# Tuning a nanobody against a biotin/lipoyl-containing protein

The target was a biotin/lipoyl-containing protein from Pseudoramibacter alactolyticus.

Target sequence: MRMGAFRDIPSVILQRHRRCGIAKQFGKEQSMKQINMPKYGATMEEGEVTKWLVKVGDKVEKGDPIAEIESEKLSNTLEALESGTVKELLVEEGGEAKVGDPIMILE

Starting nanobody, numbered sequentially rather than by an antibody scheme: DVQLQASGGGSVQAGGSLRLSCVASQNIDSFNLLGWYRQVPGSQRERVALIMQGLIFYAGSVEGRFTISRDNAKNSIYLQMNNLKPEDSAVYYCRAASHNTYWGQGTQVTVSS

All structures and binding changes described here were predicted by computation, and none was observed in an experiment.

## CDR2 at target Pro65, and the edges of the interface

Round 1 made Leu50→Phe + Phe57→Tyr in the binder's CDR2, and the pair was predicted to weaken binding relative to the starting design. Both original side chains rested against Pro65, in a loop of the target, whose ring offered a small nonpolar surface. The variant could not be placed on the target with confidence. Extra bulk at position 50 or the new hydroxyl at 57 may have disturbed the fit, but their effects could not be separated. The starting sequence remained the working design, meaning the best so far and the base for the next substitution.

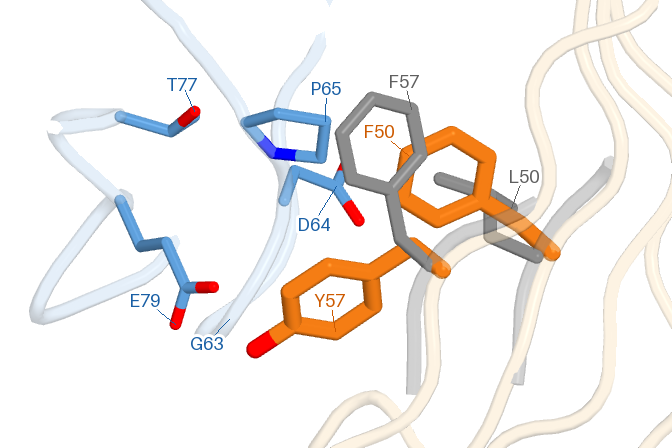
Leu50→Phe + Phe57→Tyr on the earlier pose near target Gly63, Asp64, Pro65, Thr77 and Glu79, with old side chains gray, new ones orange and target residues blue. These views use one predicted model apiece and draw its polar contacts as dashes; only those that persist from model to model count as bonds in the text.

In round 2, Ser98→Gly in CDR3 was predicted to be neutral. Neither serine nor glycine made a lasting contact with the target, so removing the side chain had no evident cost or reward. It was not kept.

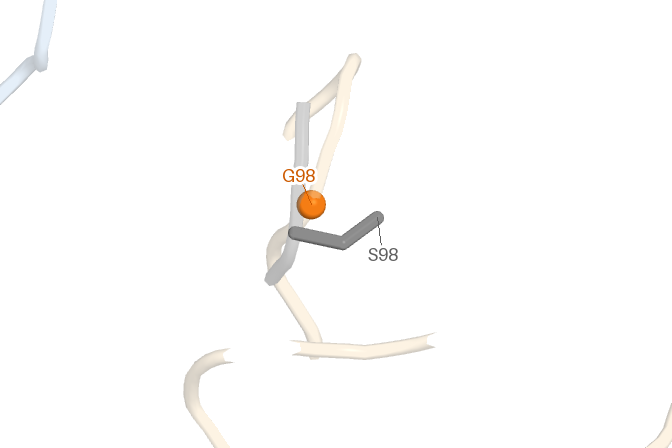
Ser98→Gly, with no target residue near enough to draw.

Round 3 tried Asn32→Ser in CDR1, which scored about level with the working design. In this pose position 32 did not engage the target with either polar side chain, and asparagine stayed.

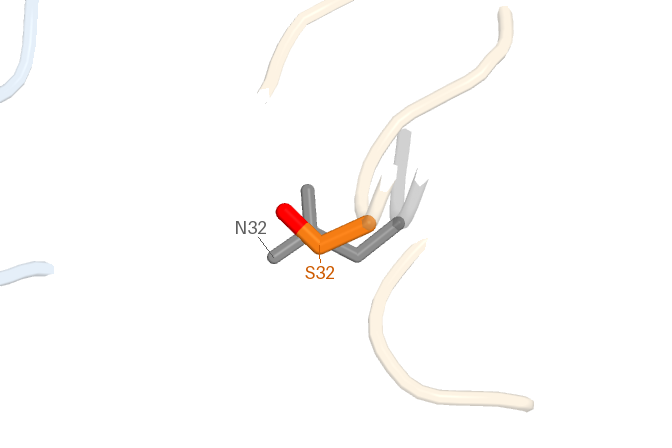
Asn32→Ser, with no target residue within drawing range.

Leu50→Asp, in round 4, was predicted to diminish binding. It replaced the leucine lying against target Pro65 with a short, charged side chain, and no reliable pose emerged. A carboxylate is costly to take out of water, and this one would also have been near target Asp64. Lost nonpolar contact and charge repulsion were therefore both plausible causes.

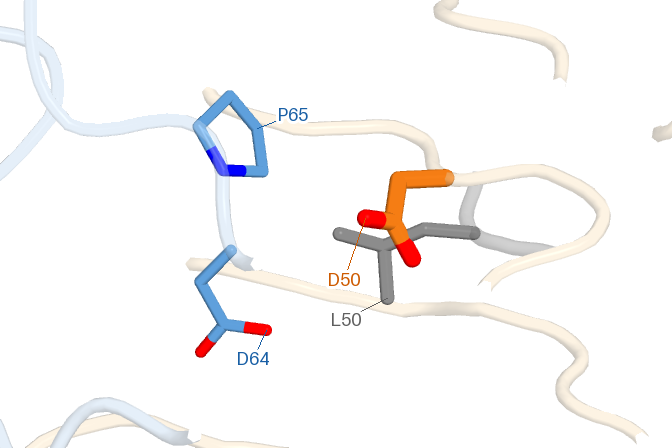
Leu50→Asp beside target Asp64 and Pro65.

Round 5 combined Phe57→Leu + Thr101→Phe and came out behind in the prediction. Binder Phe57 had covered target Pro65, while Thr101 in CDR3 had only grazed target Lys59. The variant's placement was too uncertain to give new contacts. Leucine lacks the flat aromatic face that suits a proline ring, and phenylalanine may have been too large at 101, so either could have been responsible.

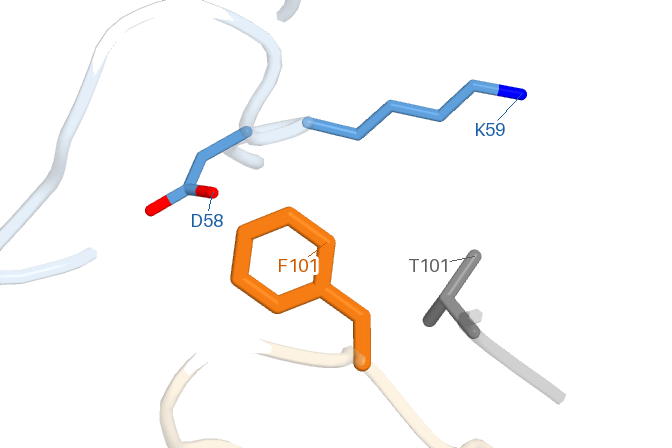
Thr101→Phe near target Asp58 and Lys59.

In round 6, Ala97→Ser in CDR3 was predicted to be deleterious. The alanine had no persistent contact with the target, and the serine variant had no dependable pose. The contacts did not explain why adding a hydroxyl mattered.

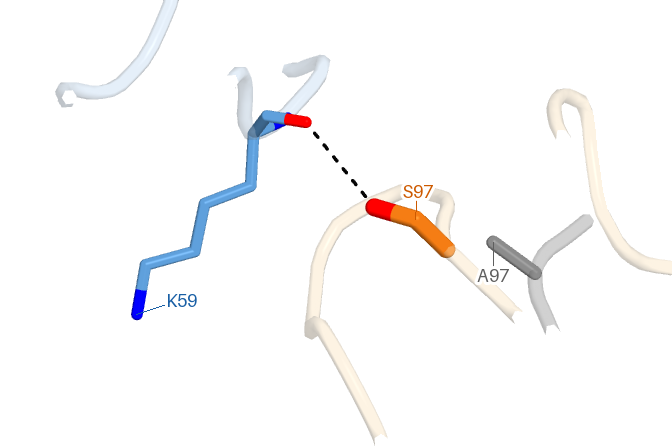
Ala97→Ser near target Lys59.

Phe57→His, in round 7, left predicted binding about the same. Histidine lay against target Pro65 as phenylalanine had, which suggested that a more polar flat ring could also serve there. It was not adopted, and the working design was still the starting sequence.

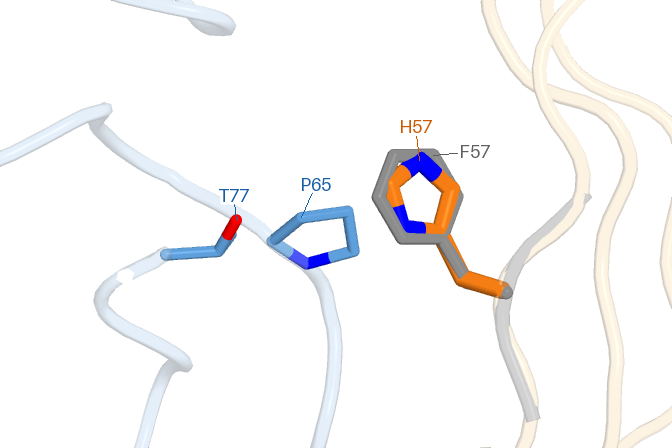
Phe57→His with target Pro65 and Thr77.

## CDR3 and the target stretch from Gly57 to Asp64

Round 8 made Ala97→Ser + Ser98→Gly together, and the combination was predicted to strengthen binding. Neither position had held a steady contact before. Now the pose shifted, Ser97 brushed target Lys59, and Gly98 formed a backbone-to-backbone hydrogen bond with that same strand residue. Elsewhere, binder Asn32 gained a hydrogen bond to target Asp58, binder Leu33 settled against target Asp64, and binder Gln53 met target Leu53. In exchange, the binder's framework Tyr37 gave up its contacts with target Glu61 and Asp64.

Alone, Ala97→Ser had been deleterious in the prediction and Ser98→Gly neutral, so the gain belonged to the pair. Glycine can adopt backbone angles that are difficult for other residues, and perhaps it let the loop reach the strand only with serine beside it. Both substitutions entered the working design.

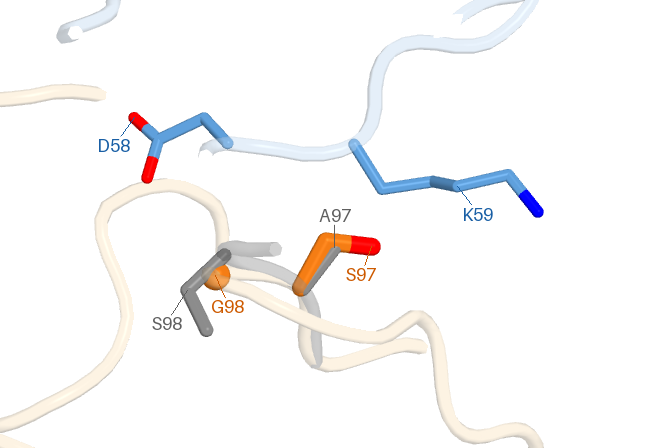
Ala97→Ser + Ser98→Gly near target Asp58 and Lys59, with the old binder laid onto the new pose.

Round 9 tested Arg95→Trp in CDR3, which scored far below the new working design. The arginine had leaned on target Glu61 and formed a salt bridge with target Asp64, and the tryptophan variant could not be positioned reliably. A long, positively charged side chain suited this acidic loop. A rigid, neutral indole could not replace the salt bridge, which probably accounted for much of the loss.

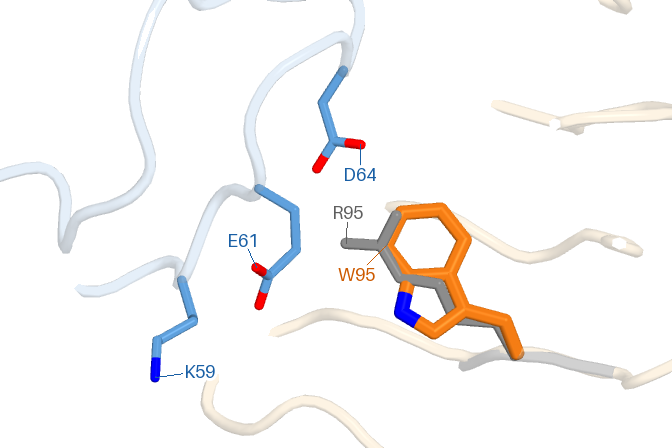
Arg95→Trp on the earlier pose, with target Lys59, Glu61 and Asp64.

Gly98→Leu, in round 10, was predicted to weaken binding. The main-chain hydrogen bond to target Lys59 disappeared, and leucine merely skimmed target Lys55. The contacts that binder Asn32, Leu33 and Gln53 had gained in round 8 went too, while those of Tyr37 returned. This resembled a retreat toward the starting arrangement and supported the idea that the newer one needed glycine at 98.

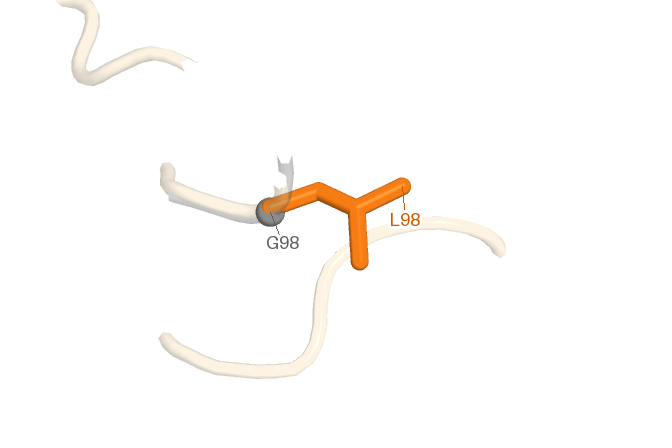
Gly98→Leu, with the old binder laid onto the new pose and no target residue close enough to show.

In round 11, His99→Ile came out far behind in the prediction. The histidine had hydrogen-bonded to the backbone of target Gly57, whereas isoleucine found no stable partner. Binder Asn32, Leu33 and Leu55 also lost contacts with target Asp58, Asp64 and Lys51, respectively, and binder Tyr37 again recovered its old ones. Such widespread changes suggested that the branched side chain had altered how the loop sat, beyond removing a hydrogen bond.

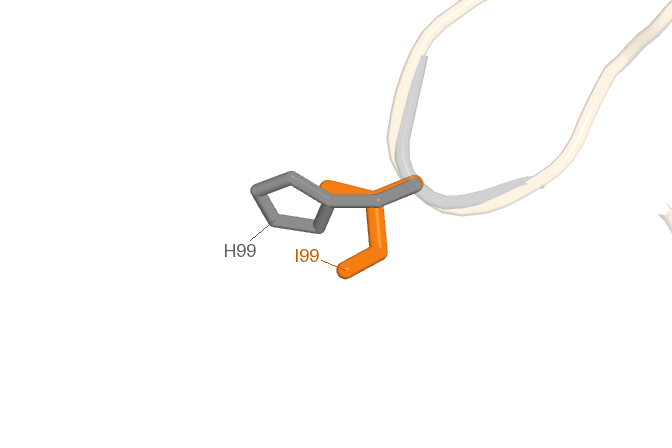
His99→Ile, with the old binder laid onto the new pose and no target residue in drawing range.

## CDR2 and CDR3 across the site

Round 12 paired Phe57→Tyr + Thr101→Ser and scored below the working design. Tyrosine kept phenylalanine's contacts with target Pro65 and Thr77 and added a hydrogen bond to target Glu68. Ser101 sat against target Lys59, where threonine had only lightly touched Lys59 and Glu61. Binder Tyr37 and Arg95 gained hydrogen bonds to target Asp64 and the Lys59 backbone, respectively, and binder Trp103 met target Glu61. These gains did not explain the result, a reminder that more contacts need not mean stronger predicted binding.

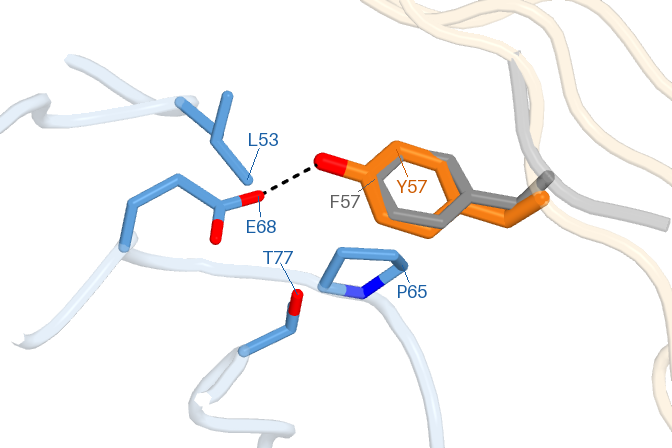
Phe57→Tyr among target Leu53, Pro65, Glu68 and Thr77.

Asn100→Trp, in round 13, was predicted to be neutral. Both side chains made only glancing contact with target Lys59. This CDR3 position apparently had room for a large ring but no surface to reward it, and asparagine was retained.

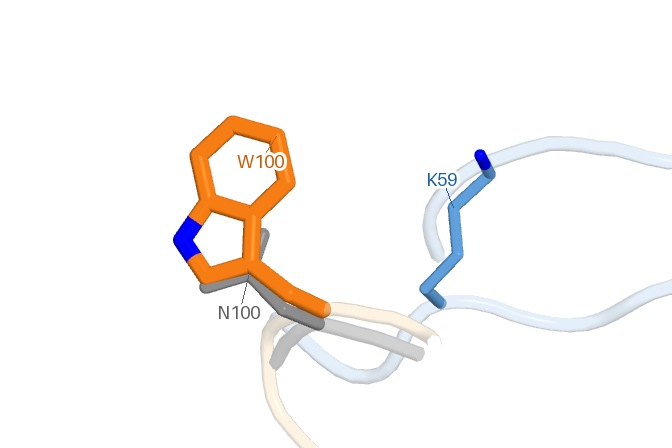
Asn100→Trp near target Lys59.

Round 14 introduced Leu55→Phe + Arg95→Lys, which was predicted to diminish binding sharply. Leu55 in CDR2 had lain against target Lys51, and Arg95 had engaged target Glu61 and Asp64. No trustworthy pose was found for the variant. Lysine keeps the positive charge but lacks the reach and hydrogen-bonding geometry of arginine's guanidinium group. That may have mattered, although the larger ring at 55 could equally have caused the damage.

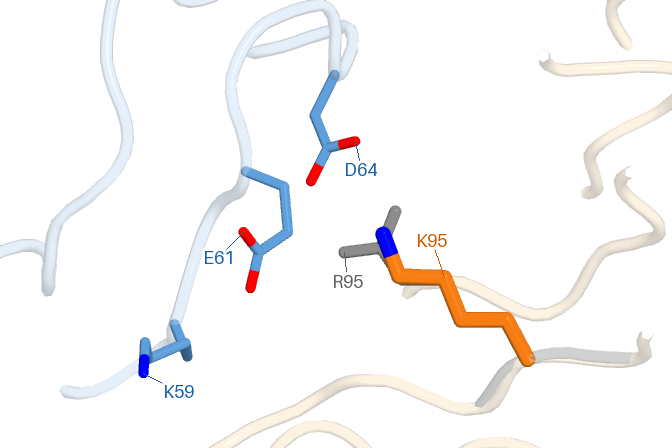
Arg95→Lys on the earlier pose, beside target Lys59, Glu61 and Asp64.

With Met52→Gly + His99→Asp, round 15 scored far below the working design. Met52 in CDR2 had rested on target Pro65, and His99 had bonded to the backbone of target Gly57. The new pose was uncertain. Glycine removed a nonpolar side chain, while aspartate would have put negative charge near target Asp58, and either or both could have contributed.

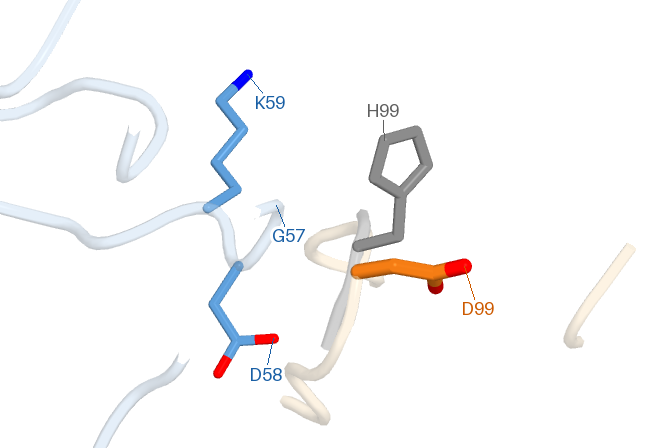
His99→Asp near target Gly57, Asp58 and Lys59.

## CDR3 and CDR1 around target Asp58

In round 16, His99→Pro was predicted to boost binding. The hydrogen bond to target Gly57 gave way to light contact along target Gly57, Asp58 and Lys59, and binder Phe57 gained a contact with target Leu53. The histidine's bond was thus dispensable. Isoleucine and proline both lacked it yet had opposite outcomes, which pointed to loop shape as a likely factor: proline restricts the backbone and may have steadied a useful turn after Gly98. Pro99 was carried forward.

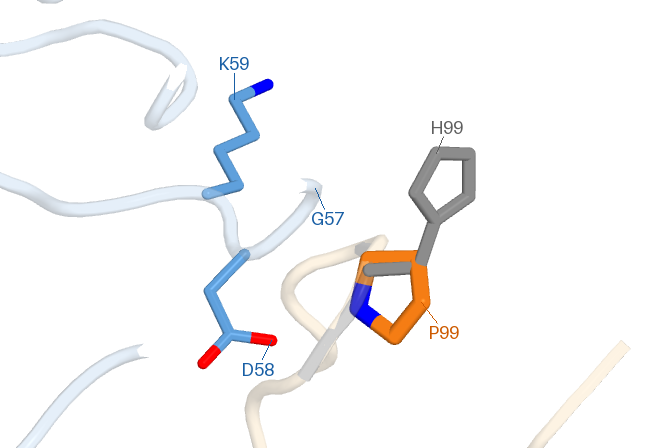
His99→Pro alongside target Gly57, Asp58 and Lys59.

Round 17 repeated Asn32→Ser on this background, and it came out ahead in the prediction. Asparagine had lain against target Asp58 and hydrogen-bonded both to it and to the backbone of target Leu53. Serine kept only the bond to Asp58, and binder Gln53 lost its hydrogen bonds to the backbone of target Trp52 and Leu53.

The contacts alone did not account for the gain, though the smaller hydroxyl side chain may have reached Asp58 with less strain. The same substitution had been predicted to be neutral in round 3, before position 32 engaged the target. Ser32 joined the working design.

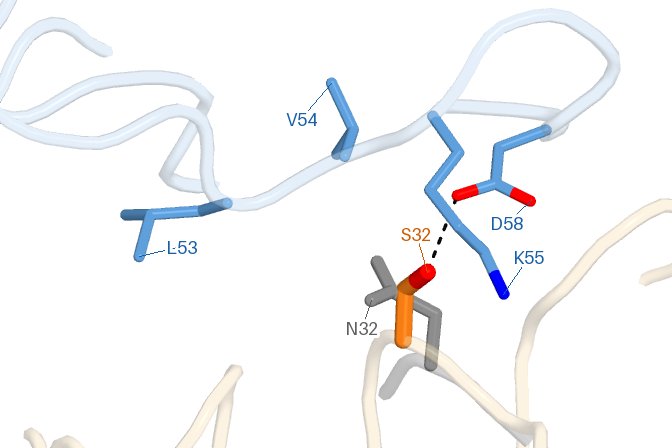
Asn32→Ser with target Leu53, Val54, Lys55 and Asp58.

Ser32→Asp, in round 18, was predicted to be strongly deleterious. The hydrogen bond to target Asp58 vanished, and the aspartate found no lasting contact. The pose shifted, separating binder Leu33, Gln53 and Leu55 from target Asp64, Leu53 and Glu68, respectively. The binder's framework picked up contacts instead, Tyr37 with target Glu61, and Glu46 and Arg47 with target Lys62. Asparagine and serine can both donate a hydrogen bond to a carboxylate, whereas aspartate would repel it, which probably pushed CDR1 away. Serine stayed.

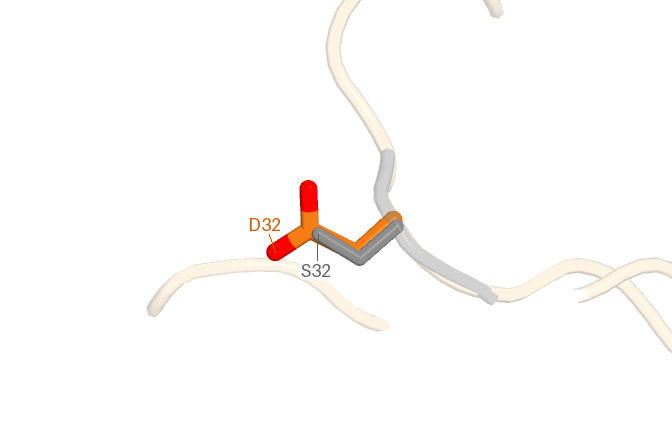
Ser32→Asp, with the old binder laid onto the new pose and no target residue near enough to show.

## The whole interface

The best design was the one from round 17, carrying Asn32→Ser + Ala97→Ser + Ser98→Gly + His99→Pro. It scored far above the starting nanobody in the prediction, and its interface was modelled with confidence.

Final sequence: DVQLQASGGGSVQAGGSLRLSCVASQNIDSFSLLGWYRQVPGSQRERVALIMQGLIFYAGSVEGRFTISRDNAKNSIYLQMNNLKPEDSAVYYCRASGPNTYWGQGTQVTVSS

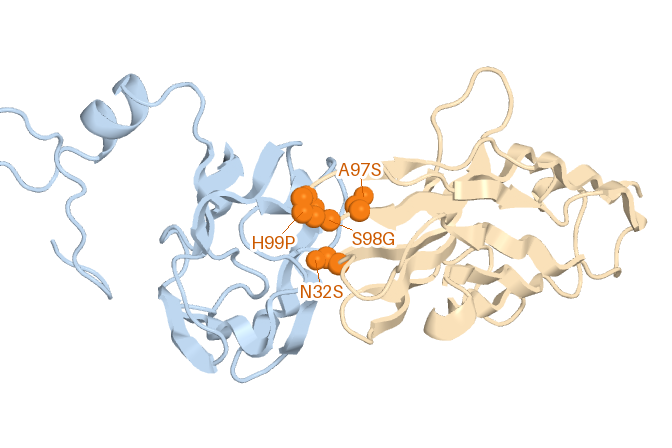
The final complex, with the target pale blue, the binder pale orange and the side chains that differ from the start as orange spheres.

Along the target strand from Gly57 to Lys59, the predictions favored a CDR3 that could make backbone contact. Binder Gly98 supplied the hydrogen bond to target Lys59, but only once Ser97 accompanied it, and proline was the best residue tried at 99. Leucine at 98 and isoleucine at 99 were disfavored, and extra bulk at 100 brought nothing.

At the target's acidic residues, they favored hydrogen-bond donors and positive charge. A small donor, serine, did best at binder position 32 opposite target Asp58. Arginine was preferred at binder position 95 opposite target Glu61 and Asp64, although lysine was never tested there alone. Aspartate fared badly at binder positions 32 and 50, and as part of a pair at 99, so new negative charge near these residues looked like something to avoid.

Around target Pro65 and Leu53, they favored keeping the nonpolar CDR2 surface of Leu50, Met52 and Phe57. Histidine was tolerated at 57 in the starting pose, while tyrosine and leucine appeared there only in pairs that fell behind. Binder Leu55 extended this surface to target Lys51 and Glu68.

The remaining contacts came from binder positions that were never varied, so their preferences stayed unknown. Ser30 made a backbone hydrogen bond to target Lys55, Leu33 lay against target Asp64, and Gln53 touched target Leu53. Framework Arg47 bonded to the backbone of target Gly63 and formed a salt bridge with target Glu79. Overall, the predictions favored a binder that covered Pro65 with nonpolar side chains, met the acidic residues with donors and arginines, and brought its own backbone up to the strand at Lys59.